The target is a bacterial 2-amino-3-ketobutyrate coenzyme A ligase, possibly a single domain of it, and the binder is a 72-residue helical miniprotein. All structures and binding changes here are computed, not measured.

Target sequence: MVGSRVLVDFLRETAPTYIYSNPIGASEAAAALAALDLLDSPRGRELLAHLRAMTRRFEKGLIDLGLETIPSEHPVVPLMVRDTPRTLAIVDHLRAHGVLATGLNFPVVPRGDEEIRFQVSADHTPADIDYVLEQLGRFAPAAG

Starting binder: SRREELEEAVFEALELFRYARRRYGDDPEAAANYVYDVVLEYDPEFAELVYLALEIIFGFSYLFFDFFRRRR

Structure prediction before any mutation:
């Protein structure tokens, strides 16, 4: 039981979470157990495979546009922008076009490491991914 | 067992998410990013499954895992 103990130890060392937290309630526990049962099913395996496929589609799309990412196949995908004003401009454009993504700037990250994080969902379709890539196309190197 | 380890990870990620929601106000994306960063750093083998479990628990696009949330 290595992973969950490490997470508990981290919370005790760095955040007063257990001071401000209540234990999860019975309804939340039931929802979590139901989700885990789904993940153990053929549908859960399909959801995981789809999440991975959409993540790969997005990562490939960023690379094909000439935009910088750090490929990991994890569903939180970074677009490395490395400039605070440009990061803010991209986030504002995405928001205006119905796309939520998190911009990380100094002091959260060092200057030169600014990024935008995209959270890919198992509920996303190829069309959803392609729409986001279309919105990012205007910021690709060839666009200027 | 592996299932029991994943259960514990998901329950602790839920507690972390409740903490993060209070700390970041009602900015669910900031809270979700915080939770994901913690899980990925300290439990990378389960991070993807925890991510998907939380997505299922919150209805995929209800709280923090859908970049079209405001449009839906």
């Amino acid at each position: 039981m290595v992973g969950s103990r490490v997470l508990v130890d981290f919370l005790r060392e760095t955040a007063p979470t257990y001071i401000y937290s209540n234990p999860i309630g019975a309804s939340e526990a039931a929802a979590a157990l139901a989700a885990l049962d789904l993940l153990d099913s053929p549908r859960g395996r399909e959801l995981l495979a789809h999440l991975r496929a959409m993540t790969r589609r997005f990562e490939k799309g960023l690379i094909d546009l000439g935009l910088e990412t750090i490929p990991s196949e994890h569903p939180v995908v970074p677009l490395m922008v490395r400039d605070t004003p440009r990061t803010l401009a991209i986030v504002d454009h995405l928001r205006a076009h119905g796309v939520l993504a998190t911009g990380l700037n100094f002091p959260v990250v060092p200057r030169g490491d600014e990024e935008i994080r995209f959270q890919v969902s198992a509920d996303h379709t190829p069309a959803d991914i392609d729409y986001v890539l279309e919105q990012l196309g205007r910021f690709a190197p060839a666009a200027g | 067992s592996r299932r029991e380890e994943l259960e514990e990870a998901v329950f602790e990620a839920l507690e972390l998410f409740r903490y993060a929601r209070r700390r970041y106000g009602d900015d669910p994306e900031a809270a979700a990013n915080y939770v994901y960063d913690v899980v990925l750093e300290y439990d990378p083998e389960f991070a993807e499954l925890v991510y998907l479990a939380l997505e299922i628990i919150f209805g995929f696009s209800y709280l923090f895992f859908d970049f079209f949330r405001r449009r839906r």

The binder's third helix lays Leu52, Ile56 and Ile57 against a hydrophobic stretch of the target that includes Ala32, Ala35, Leu39 and Leu48. Binder Arg3, Arg18, Asp37 and Glu48 form salt bridges, while the fourth helix reaches target His124. Each mutant is made from, and compared with, the best design so far, called the working design.

What happens with E48D and L52P in the third helix?

Result: The pair ranks far worse, with no reliable pose. Binder Glu48 forms a salt bridge with target Arg52, and binder Leu52 rests against target Leu39, Leu47 and Leu48. Aspartate shortens the acid's reach and proline tends to break helices, so either could be responsible.

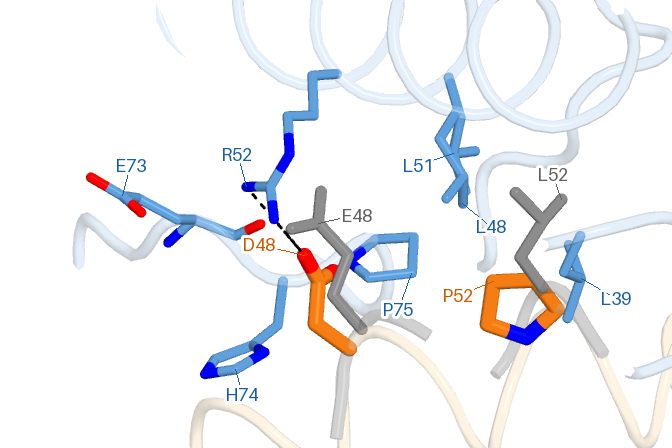
E48D and L52P near target Leu39, Leu48 and Arg52, with old side chains gray, new ones orange and target residues blue. In every panel, a dashed line is a polar contact in that particular model; only those that persist from model to model count as bonds in the text.

How do E5Q and A53G fare together?

Result: The calculation disfavors them. Binder residue 5 trades contact with target Met1 for a brush with Arg5 and Val8. Residue 53 only grazes the target as alanine or glycine, but glycine may loosen the third helix.

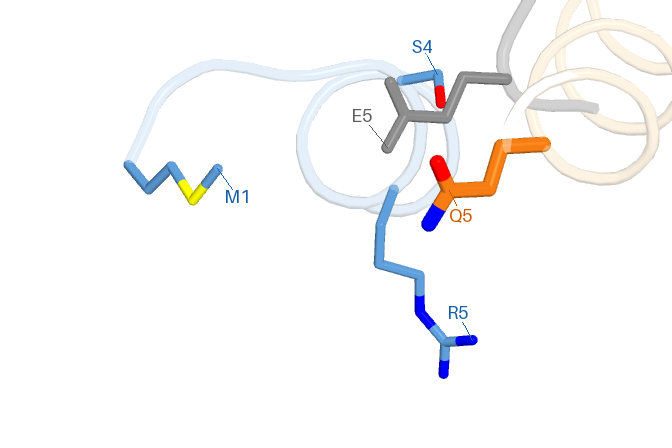
E5Q beside target Met1, Ser4 and Arg5.

What does E55R do in the third helix?

Result: It is predicted to weaken binding greatly. Binder Glu55 hydrogen-bonds to target Ser121 and the backbone of Ala122. Arginine cannot accept hydrogen bonds as a carboxylate does, which may be why no dependable pose emerges.

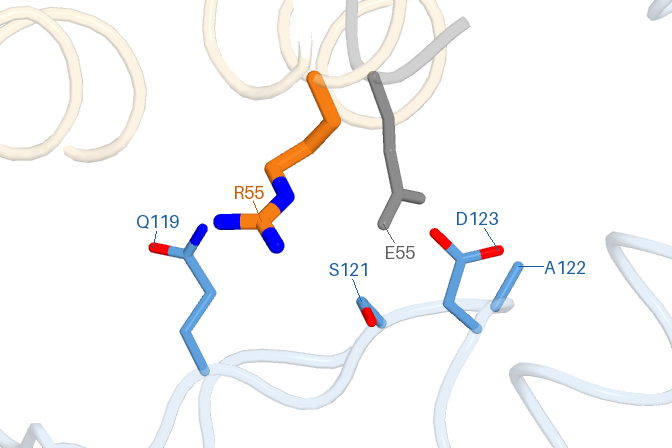
E55R beside target Ser121, Ala122 and Asp123.

And E55K at the same position?

Result: Lysine also ranks far worse, leaving the binder's placement uncertain. Both long, positive side chains fare poorly, suggesting that this target loop prefers an acceptor such as glutamate.

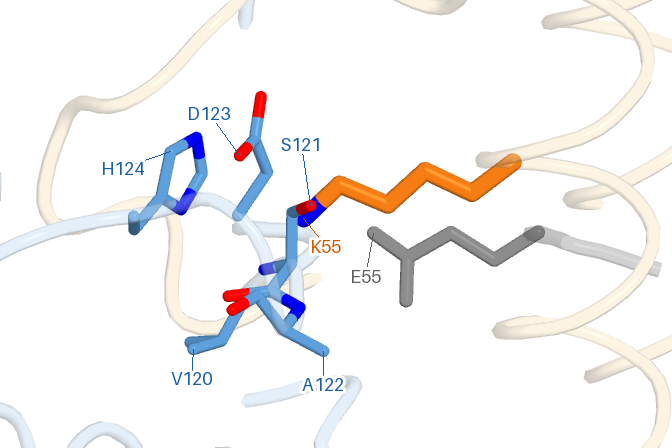
E55K overlaid on the earlier pose, by target Ser121, Ala122 and Asp123.

What comes of V39Y in the second helix?

Result: The calculation strongly disfavors it and finds no convincing pose. Binder Val39 only skims target Leu7, so lost contact explains little. The larger ring may crowd the interface or the binder's own core.

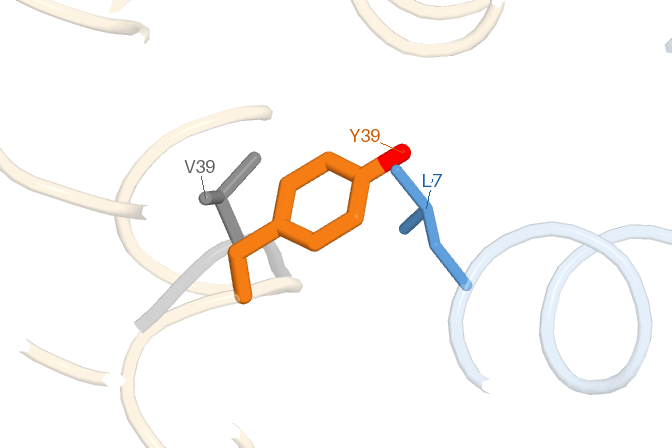
V39Y overlaid on the earlier pose, near target Leu7.

How does L52W fare in the third helix?

Result: This mutant ranks far worse, without a trustworthy pose. Tryptophan is hydrophobic too, but the space among target Leu39, Leu47 and Leu48 apparently suits leucine's size and shape.

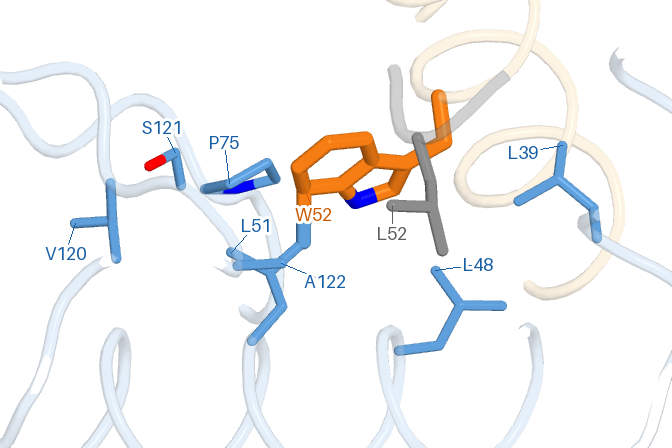
L52W among target Leu39, Leu48, Leu51 and Pro75.

What about I56F, one helical turn along?

Result: Predicted binding weakens sharply, and no clear pose remains. Binder Ile56 nestles against target Ala35, Leu38 and Leu39, where a rigid aromatic ring probably fits poorly.

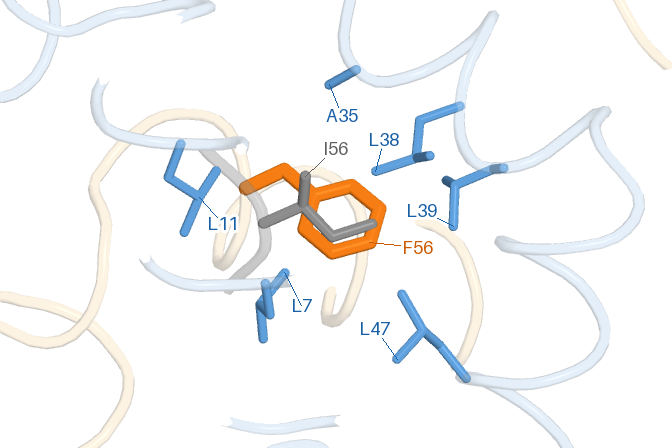
I56F near target Ala35, Leu38 and Leu39.

What follows from D66N in the fourth helix?

Result: It ranks better and becomes the working design. Binder Asp66 hydrogen-bonds to target His124, whereas the uncharged asparagine merely grazes target Leu100. Elsewhere, binder Tyr19, Arg22 and Ile56 gain contacts with target Pro16, Tyr18 and Leu47, respectively. Any benefit seems indirect, since the local contacts do not explain it.

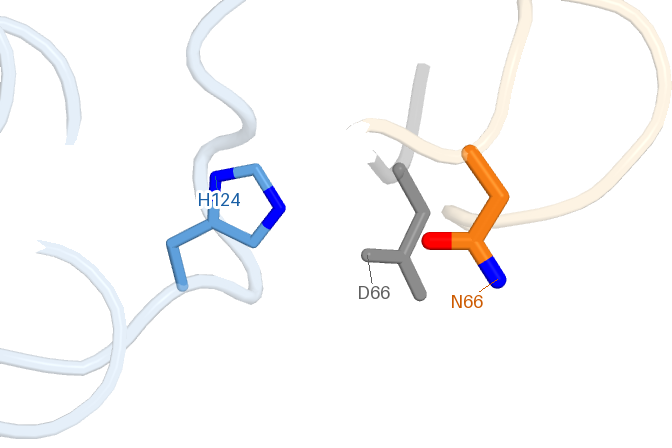
D66N beside target His124.

What is the effect of E7A with E48Q?

Result: The ranking is essentially unchanged, and neither is kept. Binder Ala7 gives up most of glutamate's contact with target Leu33 and Leu36. Binder Gln48 replaces the salt bridge with hydrogen bonds to target Arg52 and the Glu73 backbone. A loss and a gain may cancel, or both may be small.

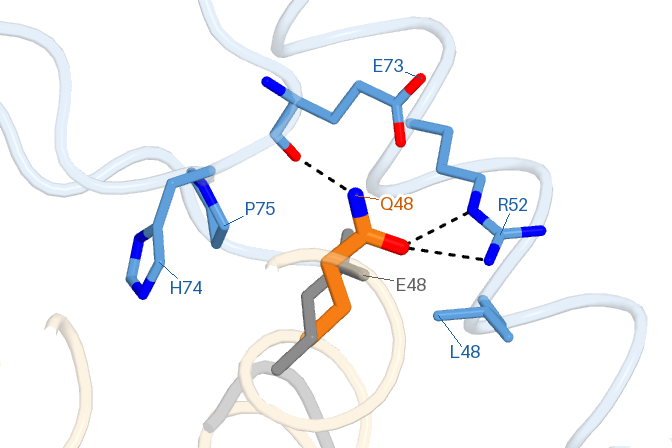
E48Q near target Arg52 and Glu73.

How do I57D and N66M fare?

Result: They are heavily disfavored, with no credible pose. Binder Ile57 covers target Ala31, Ala32 and Ala35, while binder Asn66 hardly meets the target. Putting a charge against that nonpolar patch is the likelier cause, though the substitutions are not separated.

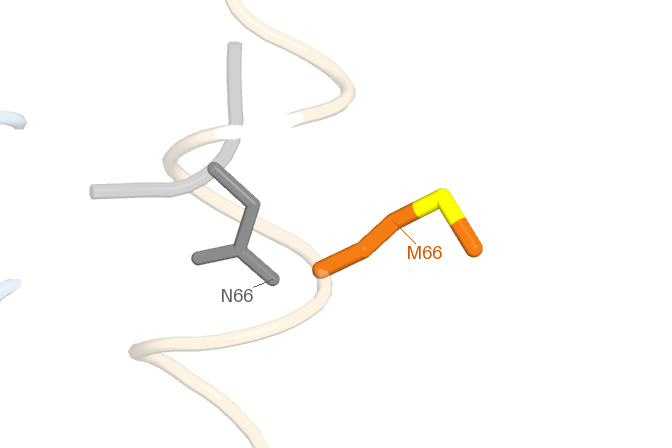
N66M overlaid on the earlier pose, with no target residue near enough to draw.

What happens when E12S accompanies L52Y?

Result: The mutant ranks far worse and has no settled pose. Serine is probably too short to match binder Glu12's contact with target Val8 and Leu11. Tyrosine may crowd the leucine cluster as tryptophan seems to, although its share is uncertain.

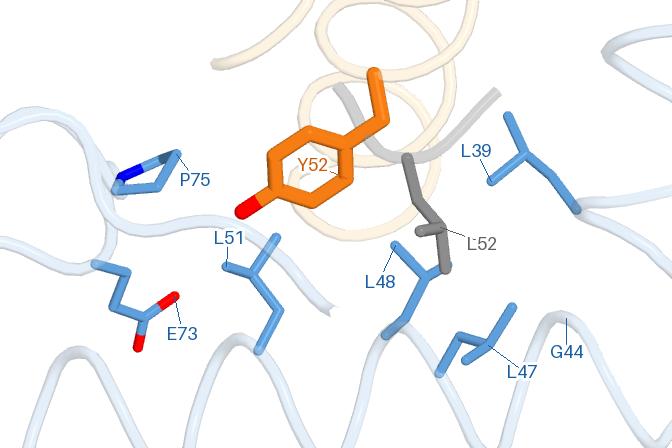
L52Y among target Leu39, Leu47, Leu48 and Leu51.

What does F65L do in the loop before the fourth helix?

Result: Predicted binding stays about level, so the working design stands. Binder Phe65 lies against target Gln119, while leucine only brushes it and Leu100. The pose shifts and some first-helix contacts disappear, yet the ring seems dispensable.

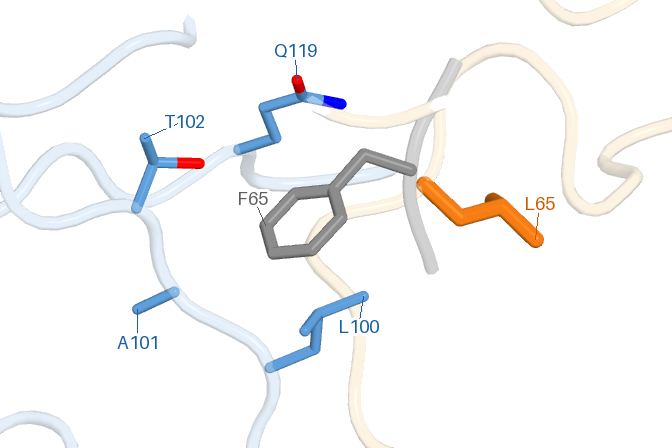
F65L near target Leu100 and Gln119.

How does D43L combine with E55Y?

Result: The combination is predicted to weaken binding. Binder Leu43, in a loop, adds contact with target Leu7. Binder Tyr55 lies along target Ser121, Ala122 and Asp123 without glutamate's hydrogen bonds, and binder Tyr51 loses its bond to the target Val120 backbone. This fits a preference for glutamate at 55, though D43L may contribute.

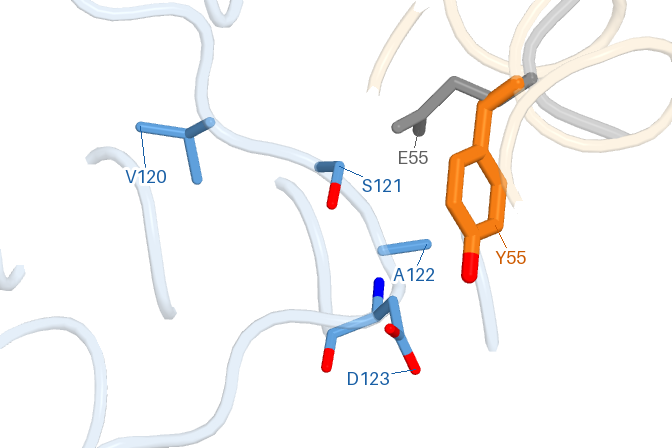
E55Y along target Ser121, Ala122 and Asp123.

What comes of R3F with F65K?

Result: They rank far worse, and the pose becomes unreliable. Phenylalanine cannot form binder Arg3's salt bridges with target Asp37 and Asp40, while lysine brings a charge where binder Phe65 meets target Gln119. Either could be costly.

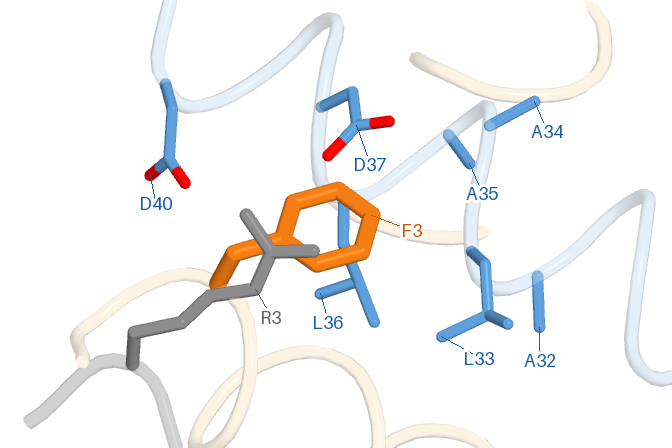
R3F overlaid on the earlier pose, near target Leu36, Asp37 and Asp40.

What does E5Q do alone?

Result: It makes little difference to the ranking and is not kept. Binder residue 5 loses a backbone hydrogen bond to target Ser4 and has no lasting contact in the shifted pose. This points toward A53G as the earlier pair's liability, although the working design has since changed.

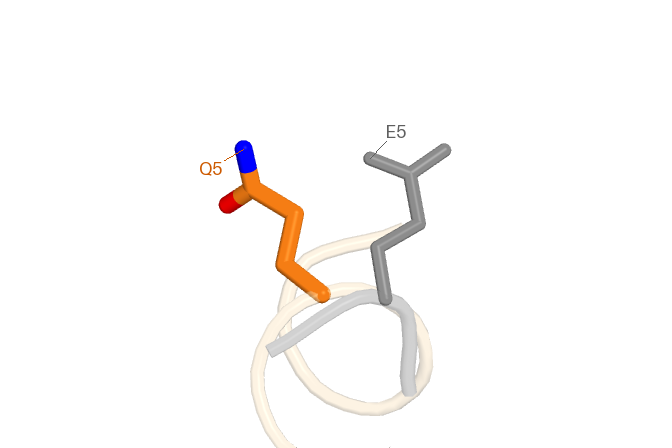
E5Q with the old binder overlaid on the new pose, and no target residue near enough to draw.

How do E48Q, Y51H and F67S fare together?

Result: The calculation favors them, and all are carried forward. Binder Gln48 again hydrogen-bonds to target Arg52 and the Glu73 backbone, as an amide can both accept and donate. Binder His51 keeps tyrosine's bond to the target Val120 backbone and adds one to Gln119. In the fourth helix, Ser67 gives up phenylalanine's packing around target Phe118 and His124. The pose shifts, and no single substitution can be credited.

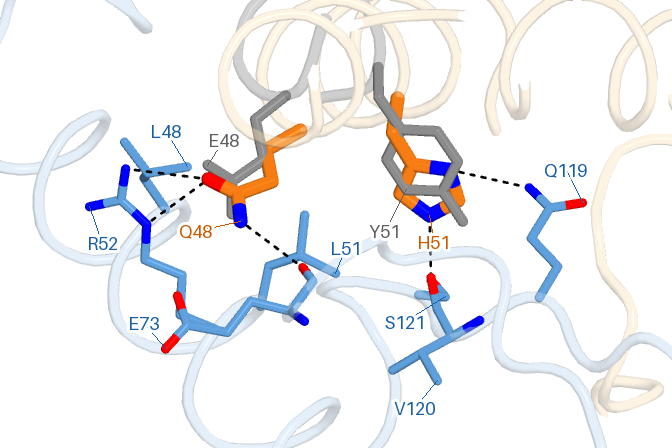
Y51H and E48Q near target Arg52, Glu73, Gln119 and Val120.

What is the effect of E15R with Y36D?

Result: They are predicted to strengthen binding, and both join the working design. In the first helix, Glu15 only grazes target Ala15, whereas arginine lies against target Tyr18. In the second, Asp36 retains tyrosine's hydrogen bond to target Gln119 and now contacts target Val76 and Arg117, whose positive charge may suit an acid. Their separate contributions are unknown.

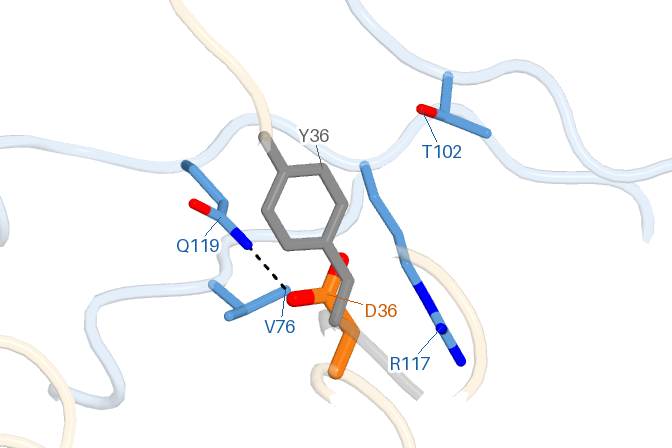
Y36D near target Val76, Arg117 and Gln119.

The best design overall carries E15R, Y36D, E48Q, Y51H, D66N and F67S. It ranks far better than the start and has a confidently predicted interface.

Final binder: SRREELEEAVFEALRLFRYARRRYGDDPEAAANYVDDVVLEYDPEFAQLVHLALEIIFGFSYLFFNSFRRRR

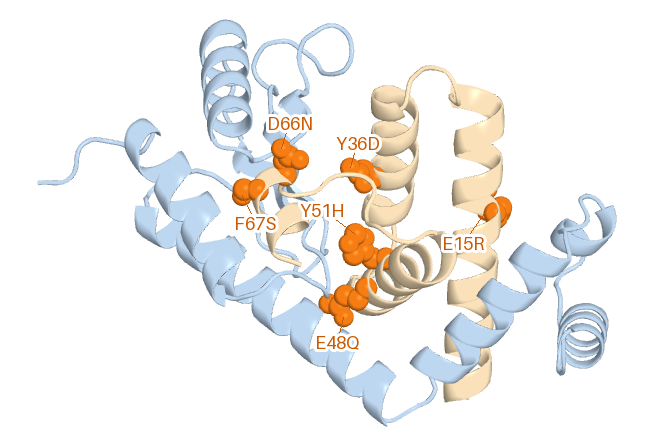
The final complex, with the target pale blue, the binder pale orange and side chains that differ from the start as orange spheres.

What does this target want from a binder?

The predictions favor an intact third helix, with aliphatic Leu52, Ile56 and Ile57 against the target's leucines and alanines, and Glu55 hydrogen-bonding to target Ser121 and Ala122. Around that core, the best model pairs binder Arg3 with target Asp37 and Asp40, binder Arg18 with target Glu28, and binder Asp37 with target Arg117.

A neutral amide at binder position 66 is favored on its own. Gln48, His51 and Ser67 are favored as a group, as are Arg15 and Asp36, while positions 5 and 65 tolerate conservative changes.

The calculations argue most clearly against large rings at binder positions 39, 52 and 56, and positive charge at 55. Proline or glycine within the third helix, an acid at 57 and loss of Arg3 also look risky, though these appear only alongside other substitutions.